A helical surface that mixes alanines and larger hydrophobic side chains with glutamates and arginines poses an awkward problem: whatever covers it displaces water from oily and charged groups alike. Here that surface belongs to an ANTAR domain-containing protein from Micromonosporaceae, and the binder is a nanobody. All structures and binding effects below, however plausible, are computed rather than measured.

Target: MSTTTLSKSAATPQRLRSAVKRRTTFDTARAEALFASRLQPSDQPTAVQVRAAITVTLHALGIRGCAARLAEETGEHPEASARRMSWAIAVIRSM

Starting nanobody: QVKLEESGGGLVQAGRSLRLSCAASEHLSDLYSMGWFRQAPGKERESVAVIFFSSGITSYADSVKGRFTISRDNAKKTLYLQMNSLKPEDTAVYYCAANLLYRGGYVSWGQGTQVTVSS

Here is the predicted structure of the unmutated complex.
């Protein structure tokens, strides 16, 4: 029907979270790659610079490597890591 | 804001086990990550274990690998830390933390639960 039947299939906690999360964190891999890159918020990078940094970082580390670097930073500096991840998500969403 | 409440701490002999619980006021699937941290008297807070819910990645401090396990029960909105083979050096206040994606990178902290391991 008009269900958006997908919303019912997402009723399991993980599926629902994945469906909703995909909308808001659709680009988690790109955000985590930006997090793992050398770019800083103070650089005020352009969209071109951001895409290049993501490409380079994904080639160097892979998706799992970027996530691992995030995990390490989160352990060492949880609040700073959270702020940097928020920045990365905002950048990806603005593109 | 997510409210976090730790429980399960106490005094135990070295070699024994404890399980810590962290009850969250929201579904864990709505959070980006959660973790356990600890602080011994006179020391800086250190990471113990972190879990990222989307990727499933977990990370442990080297000092606890093979002895501690982070896990969760989504139905109970609870994060756990199973602590086996406890040592006197594990004595600390243990804190639960959660990262809230929708609030600009805010990290929410529990009030802590004391774990004391006697030899």
């Amino acid at each position: 029907m008009s269900t958006t039947t997908l919303s019912k299939s997402a009723a399991t906690p993980q599926r629902l979270r994945s469906a909703v999360k995909r909308r808001t964190t659709f680009d988690t891999a790109r955000a985590e790659a930006l997090f793992a890159s050398r770019l800083q918020p103070s650089d005020q990078p352009t969209a071109v610079q951001v895409r290049a940094a993501i490409t380079v970082t994904l080639h160097a580390l892979g998706i799992r490597g970027c996530a691992a670097r995030l995990a390490e930073e989160t352990g060492e500096h949880p609040e700073a890591s959270a702020r940097r991840m928020s920045w990365a998500i905002a950048v990806i969403r603005s593109m | 804001q997510v409210k976090l409440e730790e429980s399960g701490g106490g005094l135990v002999q070295a070699g024994r086990s404890l399980r810590l619980s962290c009850a969250a006021s929201e579904h864990l699937s709505d959070l980006y990550s959660m973790g356990w941290f600890r602080q011994a008297p006179g020391k800086e807070r250190e990471s113990v274990a972190v879990i990222f819910f989307s990727s499933g990645i977990t990370s442990y401090a080297d000092s606890v690998k093979g002895r501690f396990t982070i896990s969760r029960d989504n139905a109970k909105k609870t994060l756990y830390l199973q602590m086996n083979s406890l040592k006197p050096e594990d004595t600390a206040v243990y804190y639960c933390a959660a990262n809230l994606l929708y609030r600009g990178g805010y990290v929410s902290w529990g009030q802590g639960t004391q774990v004391t391991v006697s030899s």

Numbering is sequential along each chain and follows no antibody scheme. Each round edits the working design, meaning the best so far.

## Round 1: positions 53 and 99

Grafting F53→D/N99→S onto the starting nanobody greatly loosens its predicted grip. Beforehand, N99 in CDR3 rests against target A82, while F53 in CDR2 has no steady partner. The variant has no reliable pose, so neither swap can be singled out.

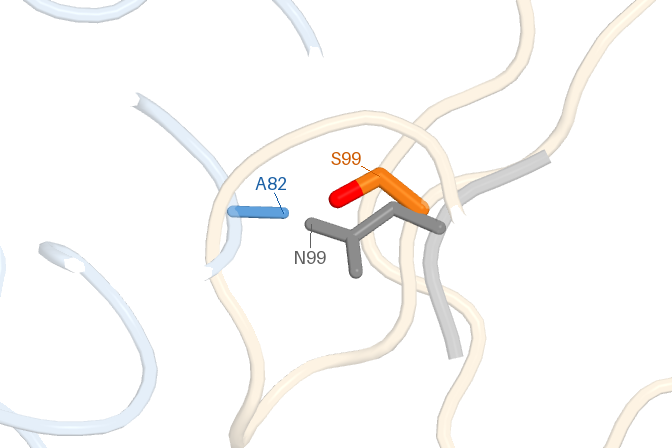
N99→S near target A82, overlaid on the earlier pose, with the old side chain gray, the new one orange and target residues blue. Here and below, any dashes link polar atoms that lie close in one sampled model; a bond that most other predictions lack is treated as absent in the text.

## Round 2: positions 53 and 59

With F53→S/S59→D in CDR2, the binder is expected to bind far worse. S59 originally grazes target A71, and the variant cannot be placed with confidence. Both rounds so far remove F53, which might support its loop, but the accompanying swaps could equally be responsible.

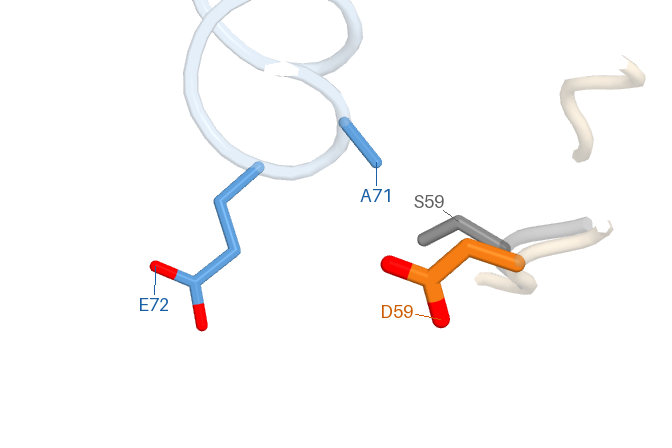
S59→D on the earlier pose, near target A71 and E72.

## Round 3: positions 54 and 100

S54→V/L100→R raises predicted affinity, and the pair enters the working design. The pose shifts, and V54 in CDR2 meets target T28, where serine had no steady contact. Binder V107 also gains target P78. Position 100 in CDR3 has no stable partner before or after, so valine's added nonpolar surface is the likelier, though unproven, cause.

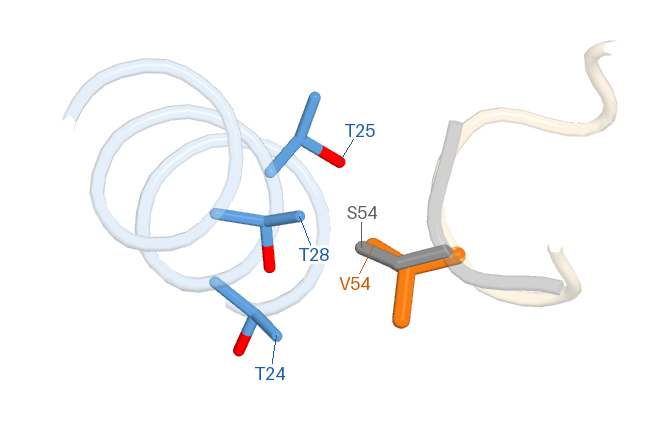
S54→V near target T24, T25 and T28, with the old binder on the new pose.

## Round 4: positions 30 and 32

The model suggests that D30→S/Y32→I in CDR1 leaves affinity higher, and both swaps are kept. I32 gives up tyrosine's hydrogen bond to target E32 and contact with L70, retains M85 and adds I89. Target E79 gains a hydrogen bond to the binder's V107 backbone but loses its salt bridge to binder R45. Position 30 makes no steady contact either way. Hydrophobic packing may pay for the losses, although removing a charge could also contribute.

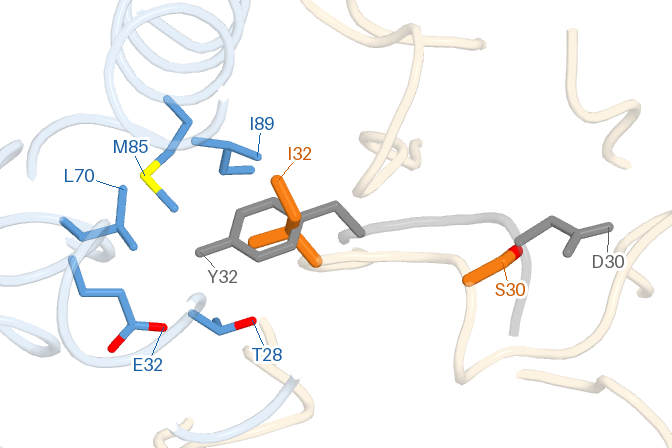
D30→S/Y32→I with target T28, E32, L70, M85 and I89.

## Round 5: positions 32, 55 and 106

The I32→A/S55→D/Y106→D variant loses a great deal of predicted affinity. No dependable pose emerges. Alanine is probably too short to reach target M85 and I89. The aspartates replace residues that skim target E32 (from S55) and E79 (from Y106), so charge repulsion is also plausible.

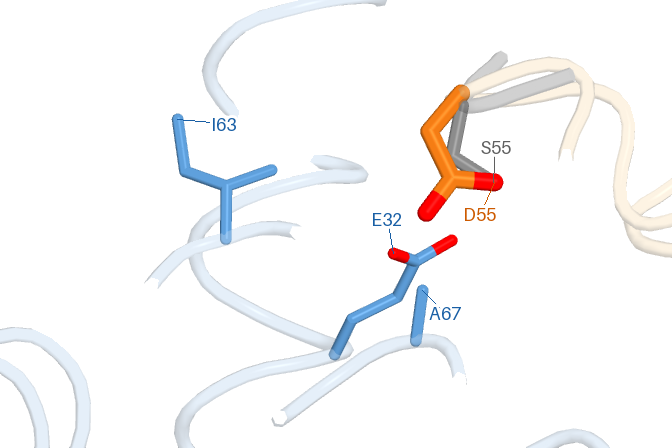
S55→D on the earlier pose, near target E32, I63 and A67.

## Round 6: positions 59 and 107

Adding S59→T/V107→I to the working design loosens its modelled grip. T59 sits more firmly against target A71, and I107 in CDR3 adds target A82 while keeping P78 and E79. Binder I32, however, loses target I89. Local gains may come at a cost elsewhere, though the contacts do not clearly explain the decline.

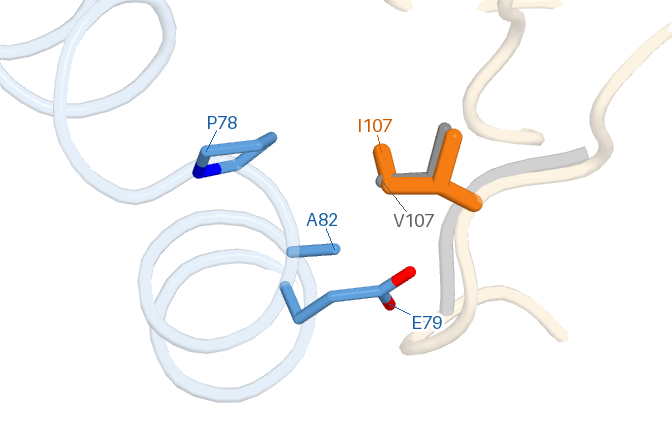
V107→I with target P78, E79 and A82.

## Round 7: positions 104 and 105

With G104→L/G105→A in CDR3, predicted binding is far worse. Both glycines lie lightly against the target near S86, and the variant finds no convincing placement. Leucine may crowd the helix, or the loop may need a backbone shape that glycine allows.

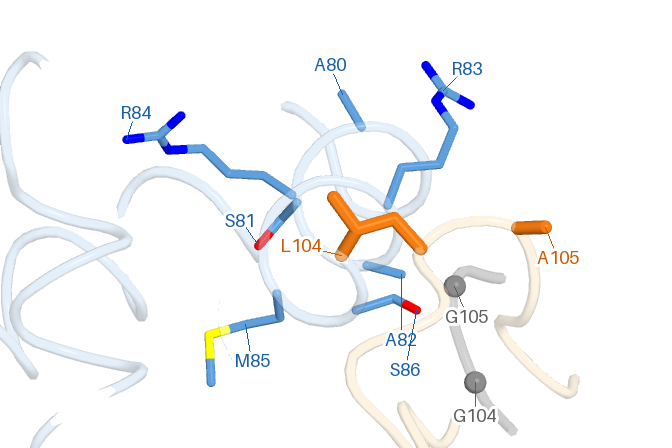
G104→L/G105→A on the earlier pose, beside target A80 through S86.

## Round 8: positions 32, 99 and 105

I32→Y/N99→L/G105→V raises predicted affinity sharply, and all three swaps join the working design. In a shifted pose, Y32 regains its hydrogen bond to target E32, keeps M85 and trades I89 for T28. L99 spans target L70 and A82, where asparagine reached only A82. V105 settles against target A82 and S86, which glycine merely brushed.

In the framework, F37 moves from target P78 to T74, and S47 from target G75 to A71, while E44 comes near the like-charged target E76. Better hydrophobic filling around A82 plausibly outweighs that repulsion, but the credit belongs to the trio.

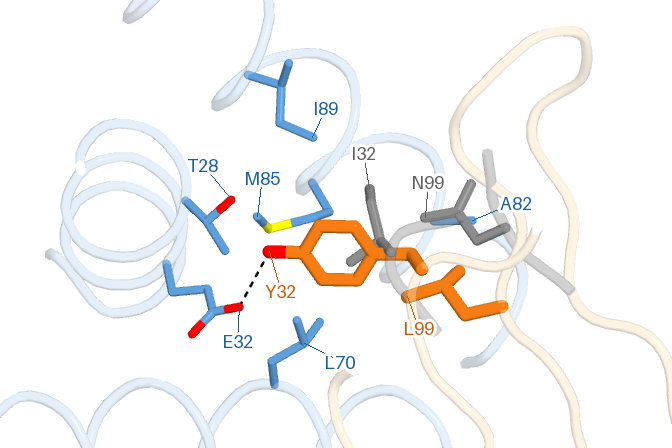
I32→Y/N99→L with target T28, E32, L70, A82, M85 and I89.

## Round 9: positions 32 and 99

The model puts affinity far lower after Y32→M/L99→K. It offers no trustworthy pose, so the reasons are inferred. Methionine cannot reproduce tyrosine's hydrogen bond to target E32, and lysine would bring a charge to the nonpolar patch at target L70 and A82.

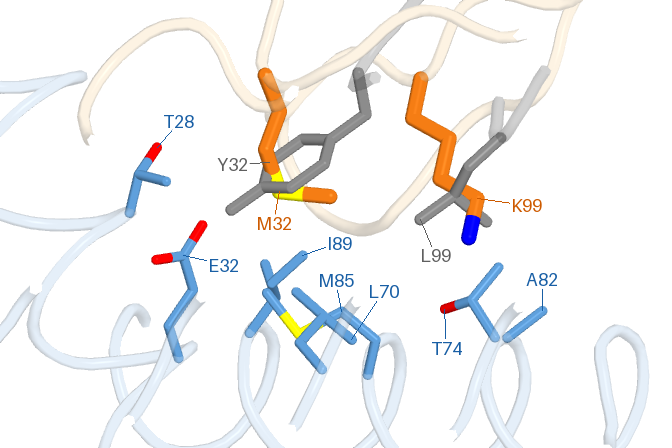
Y32→M/L99→K with target residues including E32, L70, A82 and M85.

## Round 10: positions 105 and 106

The V105→G/Y106→R variant loses predicted affinity. Glycine forms a backbone hydrogen bond to target S86 but surrenders valine's packing against A82 and S86. Position 106 only grazes target A82 with either side chain. The pose shifts and binder Y32 exchanges target T28 for L70, suggesting that valine helps seat the whole binder.

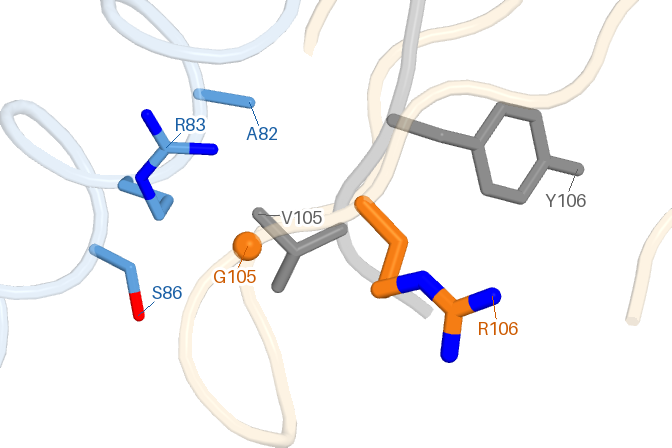
V105→G/Y106→R with target A82, R83 and S86.

## Round 11: positions 50, 99 and 105

Putting V50→L/L99→D/V105→T into the working design greatly weakens its computed grip. D99 loses hold of target L70 and A82, and T105, although shaped like valine, only skims target A82 and S86. As the pose shifts, position 50 in CDR2 moves from target A71 to T74. Polar groups probably suit the A82 patch poorly, especially a carboxylate, which is costly to strip of water.

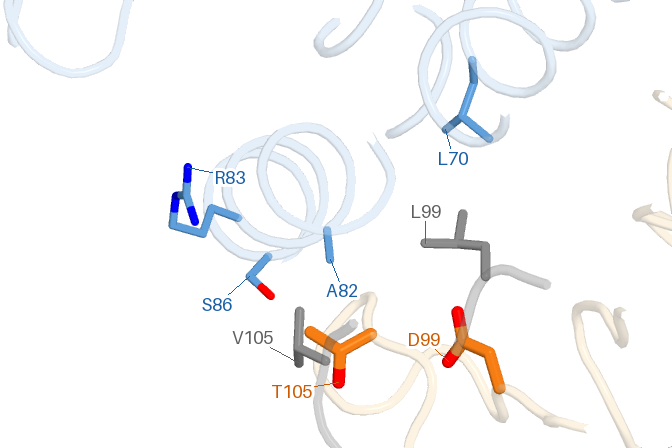
L99→D/V105→T with target L70, A82, R83 and S86.

## Round 12: positions 99 and 107

With L99→I/V107→L in place, the binder is expected to bind far worse. I99 leaves target L70 and A82 and just brushes T74, while L107 keeps target P78 but trades T74 for E79. The shifted pose restores the salt bridge from binder R45 to target E79 without rescuing the design. Shape seems to matter as well as greasiness: isoleucine branches nearer the backbone than leucine and may not fit the same space.

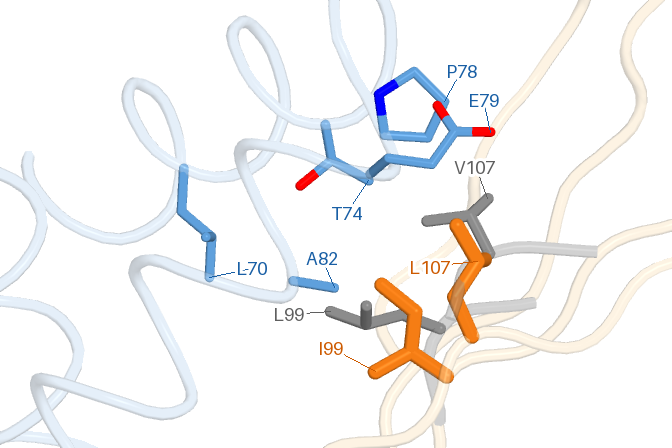
L99→I/V107→L with target L70, T74, P78, E79 and A82.

## Round 13: positions 105 and 107

V105→G/V107→D lowers predicted affinity steeply. The binder adopts a different pose, with G105 scarcely reaching target A82 and D107 losing valine's contacts with target T74 and P78. The drop exceeds that of round 10, which shares V105→G, hinting that aspartate at 107 carries its own cost.

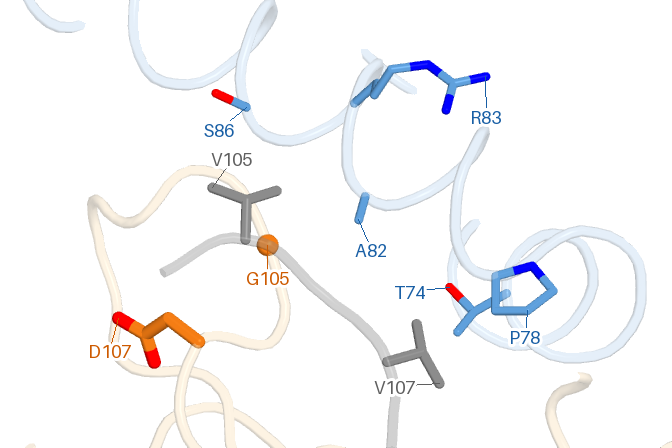
V105→G/V107→D with target T74, P78, A82, R83 and S86.

## Round 14: positions 52 and 59

The model suggests that F52→W/S59→R leaves affinity much lower. In the working design, F52 of CDR2 lies against target A67 and L70, and S59 is just within reach of target A68. Both replacements are larger and may crowd this helix, but without a credible pose that remains a guess.

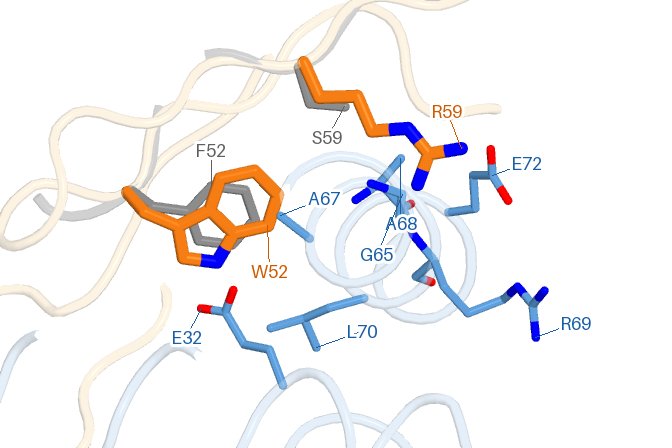
F52→W/S59→R on the earlier pose, near target residues including A67, A68 and L70.

## Round 15: positions 57 and 105

The I57→V/V105→D variant suffers a large loss of predicted affinity. The shorter V57 in CDR2 hardly reaches target A67, and D105 makes no steady contact where valine covered target A82 and S86. Binder Y32 also loses target T28. Weaker packing in two loops at once is the likely explanation.

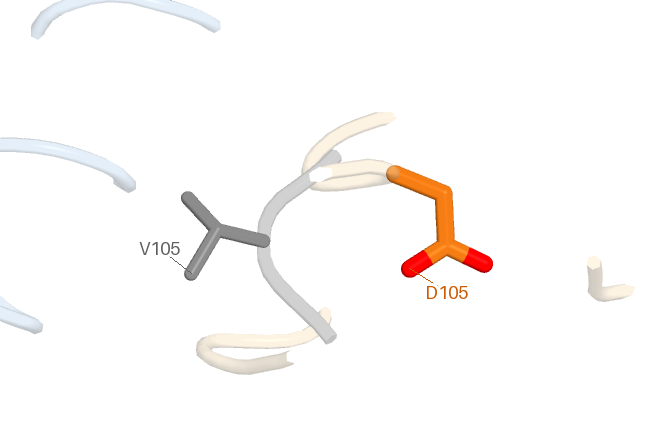
V105→D with the old binder on the new pose and no target residue close enough to draw.

## Round 16: positions 52 and 57

Grafting F52→P/I57→L onto the working design greatly loosens its predicted grip. Proline gives up the aromatic ring's contacts with target A67 and L70 for a glancing touch on A71, and L57 moves from target A67 to R64. The pose shifts, plausibly because CDR2 loses its seat on A67, and proline may also distort the loop.

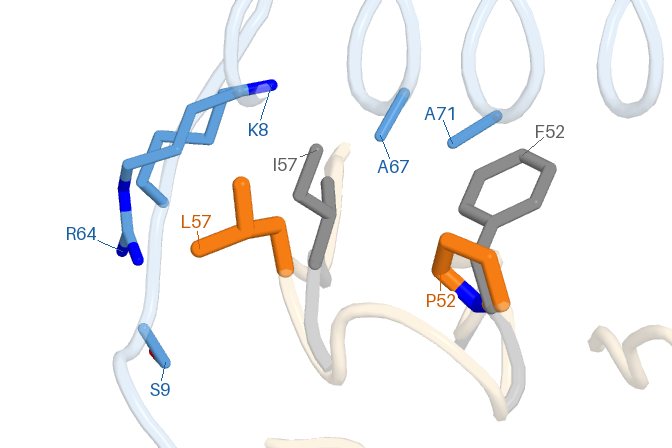
F52→P/I57→L near target residues including R64, A67 and A71, with the old binder on the new pose.

## What this target wants

The best design is that of round 8, predicted to bind far better than the start. It carries D30→S/S54→V/N99→L/L100→R/G105→V, with position 32 back at tyrosine.

Final nanobody: QVKLEESGGGLVQAGRSLRLSCAASEHLSSLYSMGWFRQAPGKERESVAVIFFVSGITSYADSVKGRFTISRDNAKKTLYLQMNSLKPEDTAVYYCAALRLYRGVYVSWGQGTQVTVSS

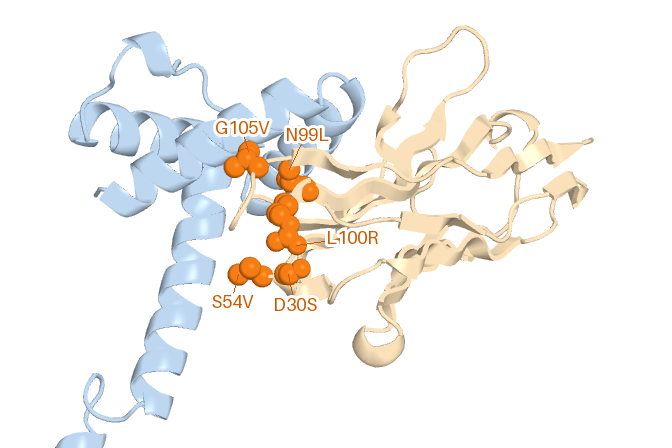
The final complex, with the target pale blue, the binder pale orange and side chains that differ from the start as orange spheres.

The predictions favor a closely fitted hydrophobic CDR3: leucine at 99 against target L70 and A82, valine at 105 against A82 and S86, and valine at 107 against T74 and P78. Binder L101 and Y102 extend this cover to target I89. In CDR2, they favor F52 and I57 over target A67, flanked by V50 on target A71 and V54, which now meets target T24. At binder position 32, tyrosine combines packing with a hydrogen bond to target E32, although isoleucine also features in an improved design. The framework contributes too, with F37 on target T74 and G75, and W109 on P78.

The predictions disfavor designs with a charge at binder positions 99, 105 or 107, and even those with conservative hydrophobic changes at 57, 99 or 107. Designs replacing F52, F53, S59 or G104 also fare worse. Because every round combines swaps, these preferences describe combinations more securely than single residues.